The target is a MoaD/ThiS family protein from Caldisericum exile, possibly a single domain of it. Its site spans hydrophobic strand residues, bordered by charged helices and loops, and faces a 94-residue minibinder.

Target sequence: MARVTIFLHGDLREKLGIERLYLKADTVKDLIEQLKDKFPNLEDDVKFGRLIILINGRNIETLLKEATQLEDFDLVSLTLKDGGMIDFFPPDGGG

Starting binder: DLPKPLSKKDAVKVLTDVLNSPKTSPADRKILEEGIAAAKAGKEPVVNITLSDKTAARLYKTVSKLKGPADRYMRMMANPDDPNKVNVRIYVAQ

Structure prediction before any mutation:
Amino acid sequence: MARVTIFLHGDLREKLGIERLYLKADTVKDLIEQLKDKFPNLEDDVKFGRLIILINGRNIETLLKEATQLEDFDLVSLTLKDGGMIDFFPPDGGG
Amino acid sequence: DLPKPLSKKDAVKVLTDVLNSPKTSPADRKILEEGIAAAKAGKEPVVNITLSDKTAARLYKTVSKLKGPADRYMRMMANPDDPNKVNVRIYVAQ
């Protein structure tokens, strides 16, 4: 399992009182499932523009769209490396 | 996988739109002005600037509105020296 860091930006850092979270995950798919468990409104918040999530600089919406392609294992085969970075941005005014 | 370059026109447009927002701090305005000048000068293929995380997020959204997924055209990463700051790379066509 790789150790990854979630950076909380803007007003999100202030609301939660923390700037960083740490997770262990094997793949990008595993990481996304853990994020959904920790943040139950994650999919809606991303969909409606209340949250921007970058996984190693790639937008989670782009990665999820690619993962829904038939026979596409590229997302699930992406192994996370130690020191992976996830950035949460709450955009001003929402989506 | 490297981001695709924006045209000079598009790079200047997205930086200018953020510069002109009333939400943009004076410090971020100065940084955006430097980025616009760098994009216009075309001496380097990448505009490297450090912005507050809120301004960086607005820039990301502005690129997304113009071009689609902004992660195809730019990179953002947390600044290791200041967690309130974000290092931004915008790739610009020569």

Nothing here is measured in a lab: every structure and outcome is a computed prediction. Each mutant is compared with the parent sequence, meaning the best design so far.

Q: What does p.Asp53Glu do in the binder's third helix?

A: The mutant ranks far lower. Asp53 packs on target His9, hydrogen-bonds to the Gly10 backbone and forms a salt bridge with Arg13. Glutamate keeps the charge, yet the complex cannot be placed confidently, suggesting that its extra carbon spoils a close fit.

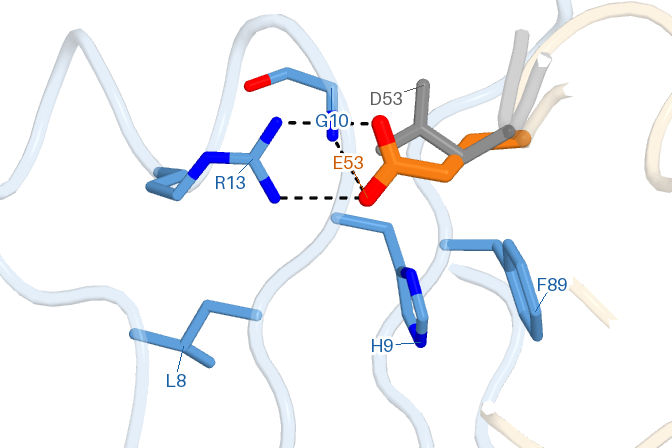
Binder p.Asp53Glu near target His9, Gly10 and Arg13, with the old side chain gray, the new one orange and target residues blue. Dashes in these pictures mark polar contacts in a single prediction; the text counts only contacts that most of the models share.

Q: How does the loop mutation p.Asp71His fare?

A: It ranks lower. Asp71 pairs with target Arg58, rests against Asn59 and hydrogen-bonds to its backbone. With histidine the binding mode becomes uncertain, plausibly because the arginine loses its negative partner.

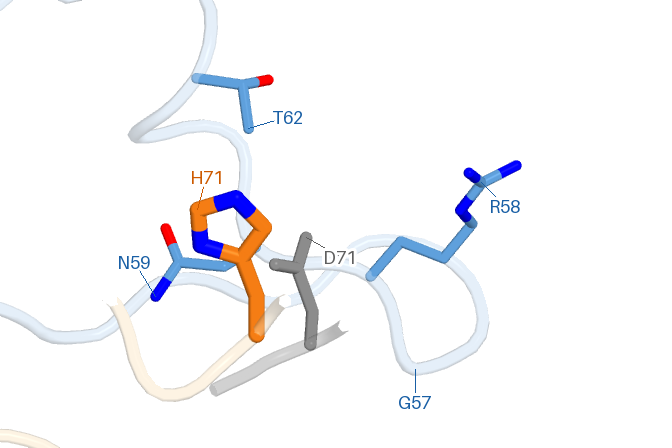
Binder p.Asp71His beside target Arg58, Asn59 and Thr62.

Q: What about p.Lys23Phe, in another loop?

A: The ranking is essentially unchanged. Lys23 only grazes target Asp92, while phenylalanine lies against Gly94. This contact with the target's glycine-rich tail seems to add little.

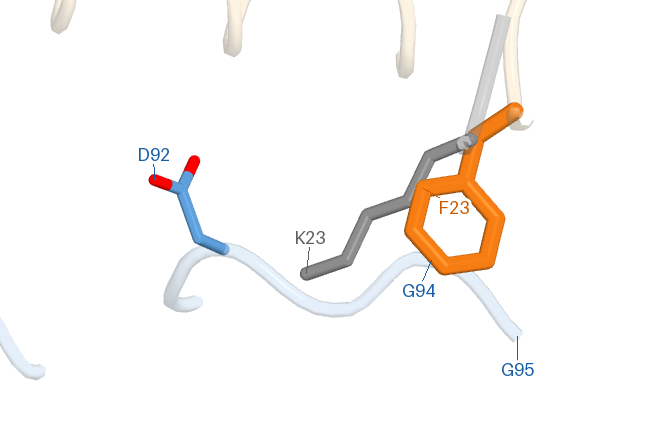
Binder p.Lys23Phe near target Asp92 and Gly94.

Q: What happens with p.Ala78Trp on the second strand?

A: This mutant ranks lower. Ala78 sits against target Phe7. Tryptophan could in principle stack on that ring, but no reliable arrangement emerges, perhaps for lack of room.

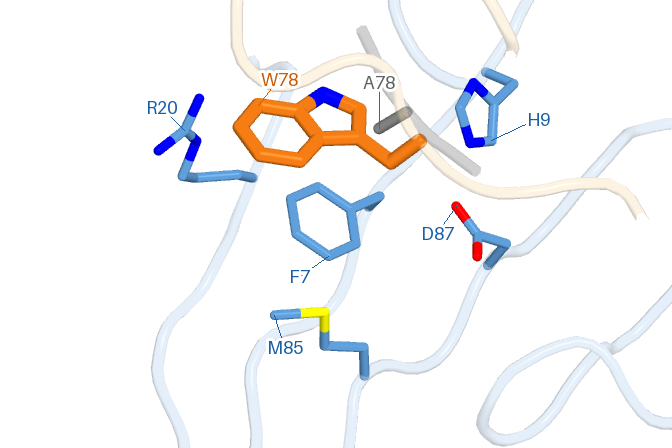
Binder p.Ala78Trp near target Phe7, Met85 and Asp87.

Q: And p.Ala78Met?

A: Methionine also ranks lower. Though flexible, it is much longer than the alanine touching target Phe7, and the prediction again fails to settle.

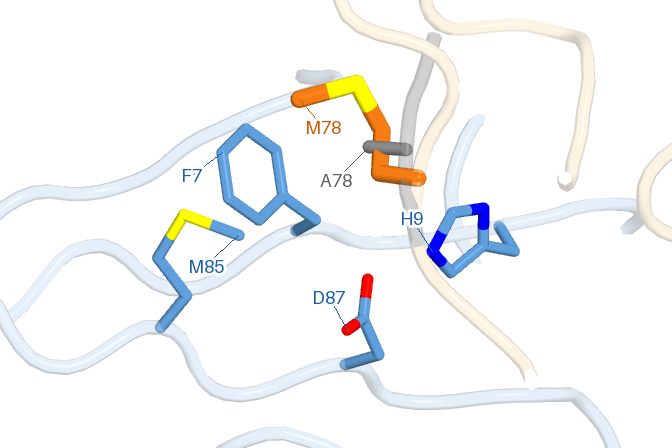
Binder p.Ala78Met near target Phe7, Met85 and Asp87.

Q: How does p.Ala78Ile compare with the parent sequence?

A: It ranks lower too. Isoleucine generally suits strands, yet alanine's contact with target Phe7 gives way to an uncertain complex. Hydrophobic bulk appears unhelpful here.

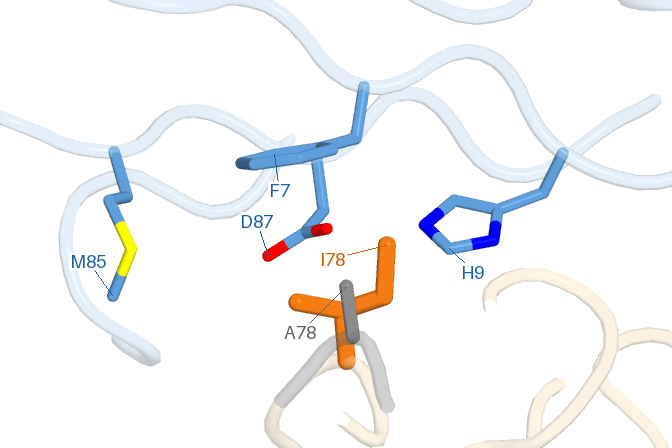
Binder p.Ala78Ile near target Phe7, His9 and Asp87.

Q: Back on the third helix, what does p.Lys61His do?

A: The two sequences rank about level. Lysine and histidine both just brush target Asp92. Binder Lys54, already paired with target Asp11, gains a salt bridge to Glu14 without evident benefit.

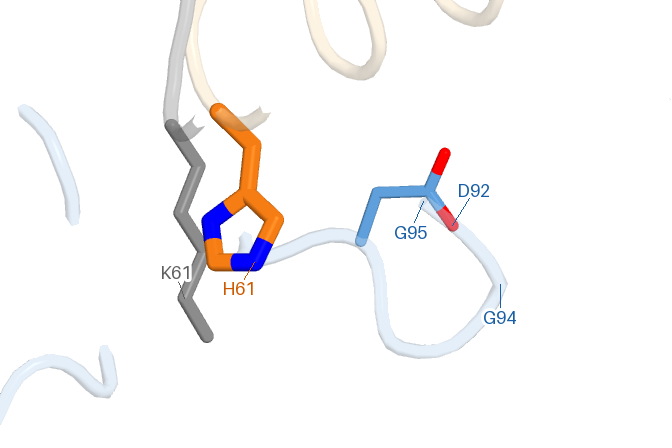
Binder p.Lys61His near target Asp92 and Gly94.

Q: What follows from p.Lys61Arg together with p.Ala78Pro?

A: The pair ranks higher, and both mutations enter the parent sequence. Where lysine hardly reached target Asp92, Arg61 packs on Ile52 and hydrogen-bonds to the Pro90 backbone, using both its long stem and its polar tip. Pro78 keeps alanine's contact with target Phe7 and adds Met85 and Asp87, so its compact ring may fit where larger side chains do not. Binder Lys54 again reaches target Glu14. Neither mutation is tested alone, so the credit cannot be divided.

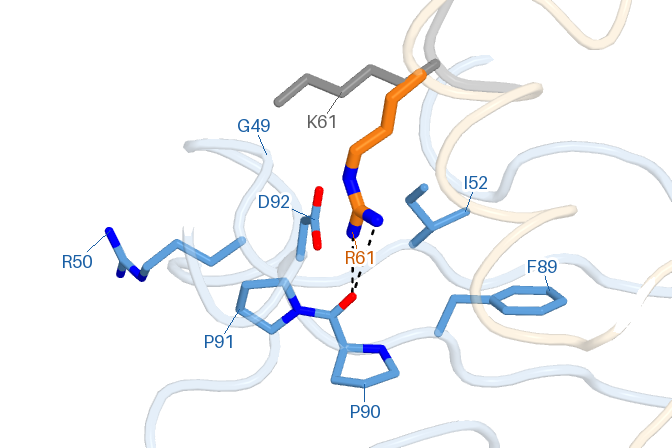
Binder p.Lys61Arg near target Ile52, Pro90 and Asp92.

Q: What does p.Asp53Glu do in this new background?

A: Once more it ranks far lower. Asp53 now hydrogen-bonds to target His9 as well as holding Gly10 and Arg13, while glutamate yields no dependable complex. Charge alone seems insufficient.

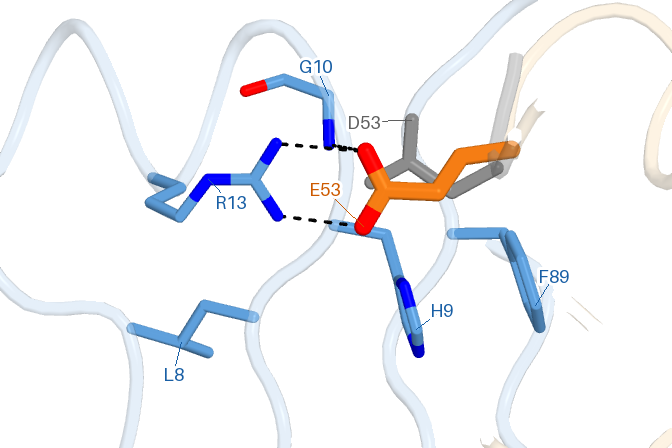
Binder p.Asp53Glu in the updated parent sequence, near target His9, Gly10 and Arg13.

Q: And p.Asp53Leu?

A: Leucine ranks far lower as well. It branches like aspartate, but can neither hydrogen-bond through its side chain to target His9 and Gly10 nor pair with Arg13. The binder's placement becomes doubtful, so shape alone seems insufficient too.

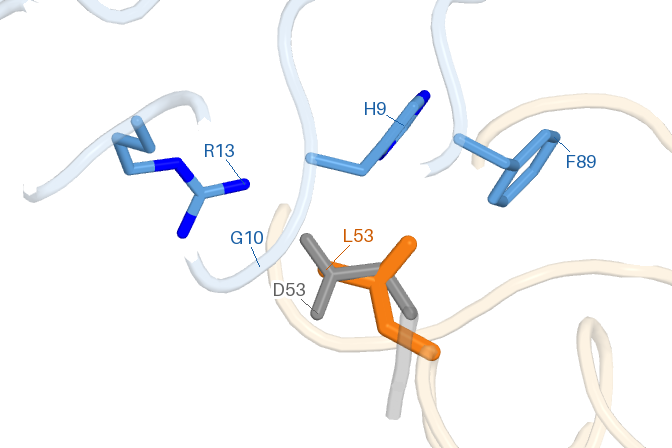
Binder p.Asp53Leu near target His9, Gly10 and Arg13.

Q: How does p.Arg58His, further along that helix, fare?

A: It ranks much the same. The binder's Arg58 leans on target Asp92, whereas histidine makes no lasting contact. That interaction looks dispensable.

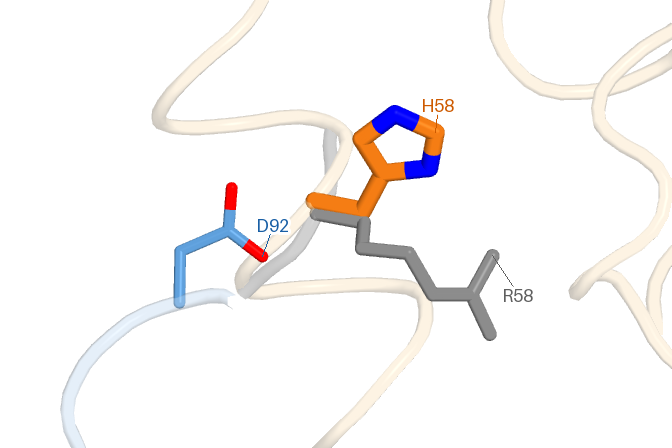
Binder p.Arg58His near target Asp92.

Q: What comes of p.Asp53Ser?

A: The mutant ranks far lower. Serine can hydrogen-bond, but it is short and uncharged, and aspartate's network with target His9, Gly10 and Arg13 gives way to an unresolved binding mode. Taken together, the substitutions suggest that both length and charge matter.

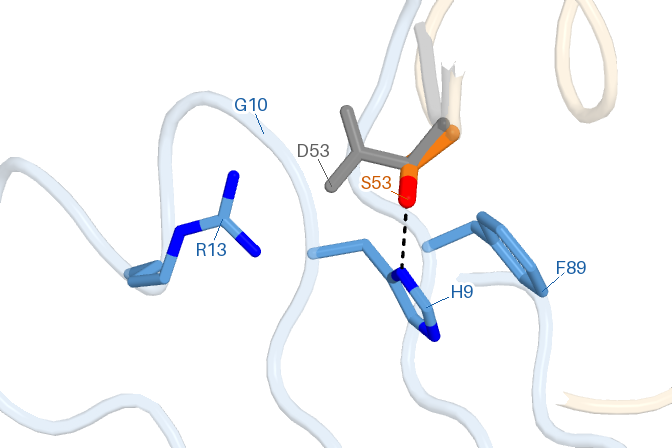
Binder p.Asp53Ser near target His9, Gly10 and Arg13.

Q: What does p.Asn84Gly do in the loop before the third strand?

A: It ranks higher and is carried forward. Asn84 hydrogen-bonds to target Arg13, which glycine scarcely touches. Meanwhile binder Arg61 gains a hydrogen bond to the target Arg50 backbone, and binder Arg58 leaves target Asp92. The local contacts do not explain the gain, though glycine may let the loop turn more easily.

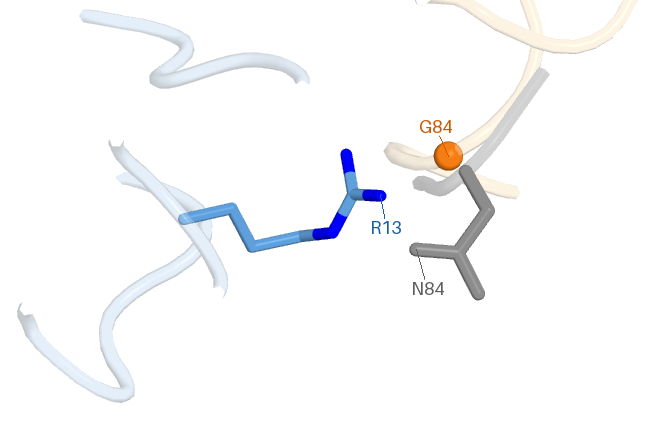
Binder p.Asn84Gly near target Arg13.

Q: What happens when p.Tyr60Gln and p.Arg61Ile change the third helix together?

A: The combination ranks far lower. Tyr60 covers target Ile52 and Leu54 and hydrogen-bonds to Asn59, while glutamine retains only Ile52. Ile61 still packs on target Ile52 and Asp92, but lacks arginine's hydrogen bonds to the Arg50 and Pro90 backbones. Either loss could be responsible.

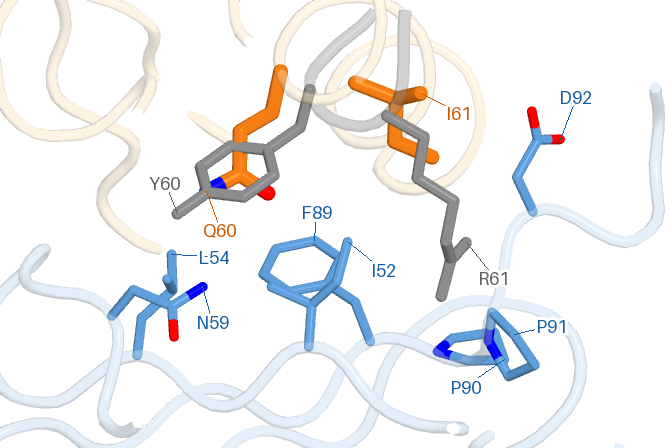
Binder p.Tyr60Gln and p.Arg61Ile near target Ile52, Leu54, Asn59 and Pro90.

Q: How about p.Asp1Tyr with p.Pro83Asp, both in loops?

A: This mutant ranks far lower. Tyr1 trades aspartate's salt bridge with target Arg58 for simple packing. Asp83 lies against target Glu19, as proline does, and gains a salt bridge to Arg20, but brings negative charges together. Binder Arg61 also loses its bond to the target Arg50 backbone. Repulsion and the lost bonds may each contribute.

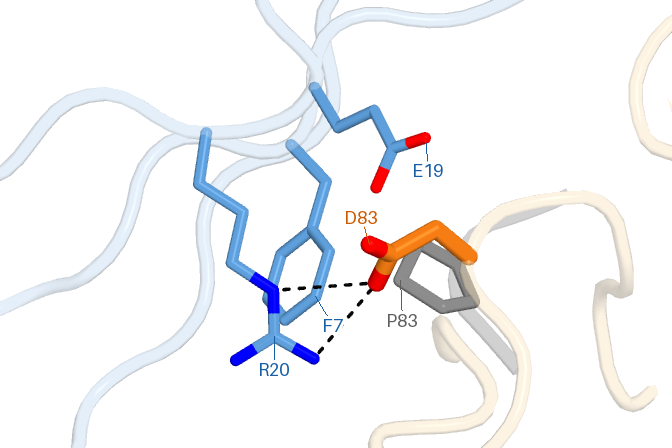
Binder p.Pro83Asp near target Glu19 and Arg20.

Q: What does p.Pro83Gly do?

A: It ranks higher and joins the parent sequence. Proline's packing on target Glu19 gives way to a hydrogen bond from the Gly83 backbone to Arg13, a bond this position also makes in the starting design. Neighboring glycines may free the loop to recover it.

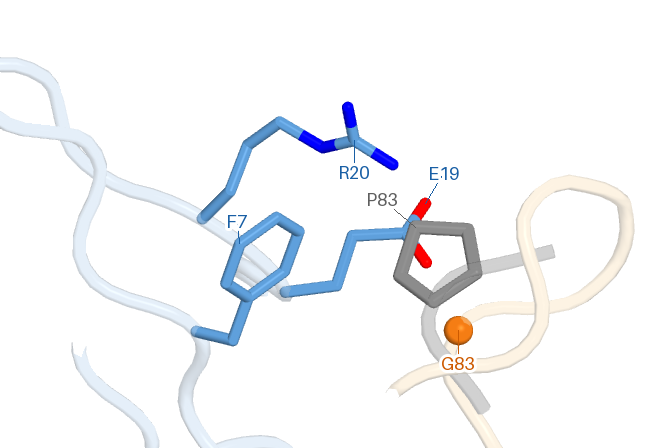
Binder p.Pro83Gly near target Phe7, Glu19 and Arg20.

Q: What is the effect of the loop mutations p.Asp71Arg and p.Gly84Glu?

A: Together they rank far lower. In the parent sequence, Asp71 pairs with target Arg58 and hydrogen-bonds to Thr62 and the Asn59 backbone, while Gly84 only skims Arg13 and Glu19. The mutant has no trustworthy placement. Arginine could repel target Arg58, and glutamate could restrict the loop or repel target Glu19, but their effects cannot be separated.

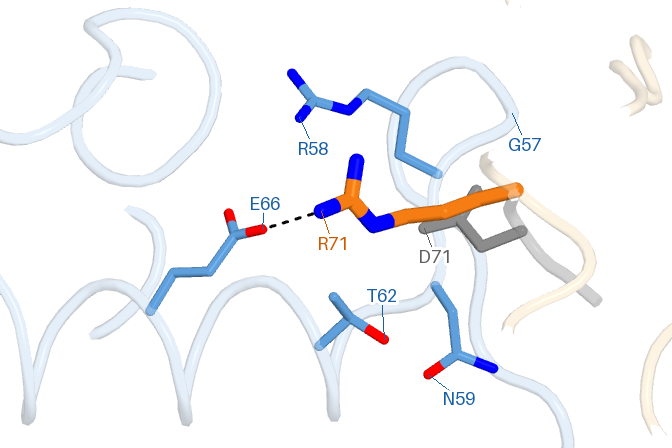
Binder p.Asp71Arg near target Arg58, Asn59 and Thr62.

The best design overall carries p.Lys61Arg, p.Ala78Pro, p.Pro83Gly and p.Asn84Gly. It ranks far higher than the starting binder, and its interface is predicted with confidence.

Final binder: DLPKPLSKKDAVKVLTDVLNSPKTSPADRKILEEGIAAAKAGKEPVVNITLSDKTAARLYRTVSKLKGPADRYMRMMPNPDDGGKVNVRIYVAQ

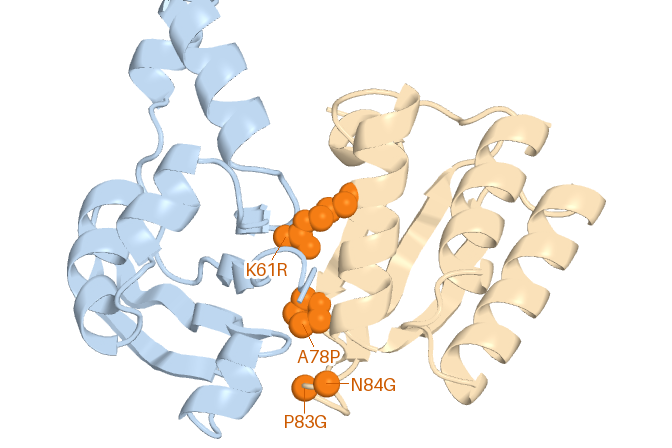
The whole final complex, with the target pale blue, the binder pale orange and side chains that differ from the start as orange spheres.

For this target, the predictions favor aspartate at binder position 53, where its length and charge appear matched to target His9, Gly10 and Arg13. They also favor an acidic residue at 71 facing target Arg58, which binder Asp1 meets as well. Binder Tyr60 and Arg61, supported only by paired mutations, combine packing around target Ile52 with hydrogen bonds. Binder Ala57, Met76 and Val86 cover target Phe89, and Lys54 pairs with target Asp11 and Glu14, although these positions are never varied.

Compact side chains are preferred at binder position 78, against target Phe7, and glycines at 83 and 84. Positions 23 and 58 tolerate the changes tried. The predictions argue against replacing Asp53 or Asp71, against bulk at 78 and, more tentatively, against acidic side chains near target Glu19.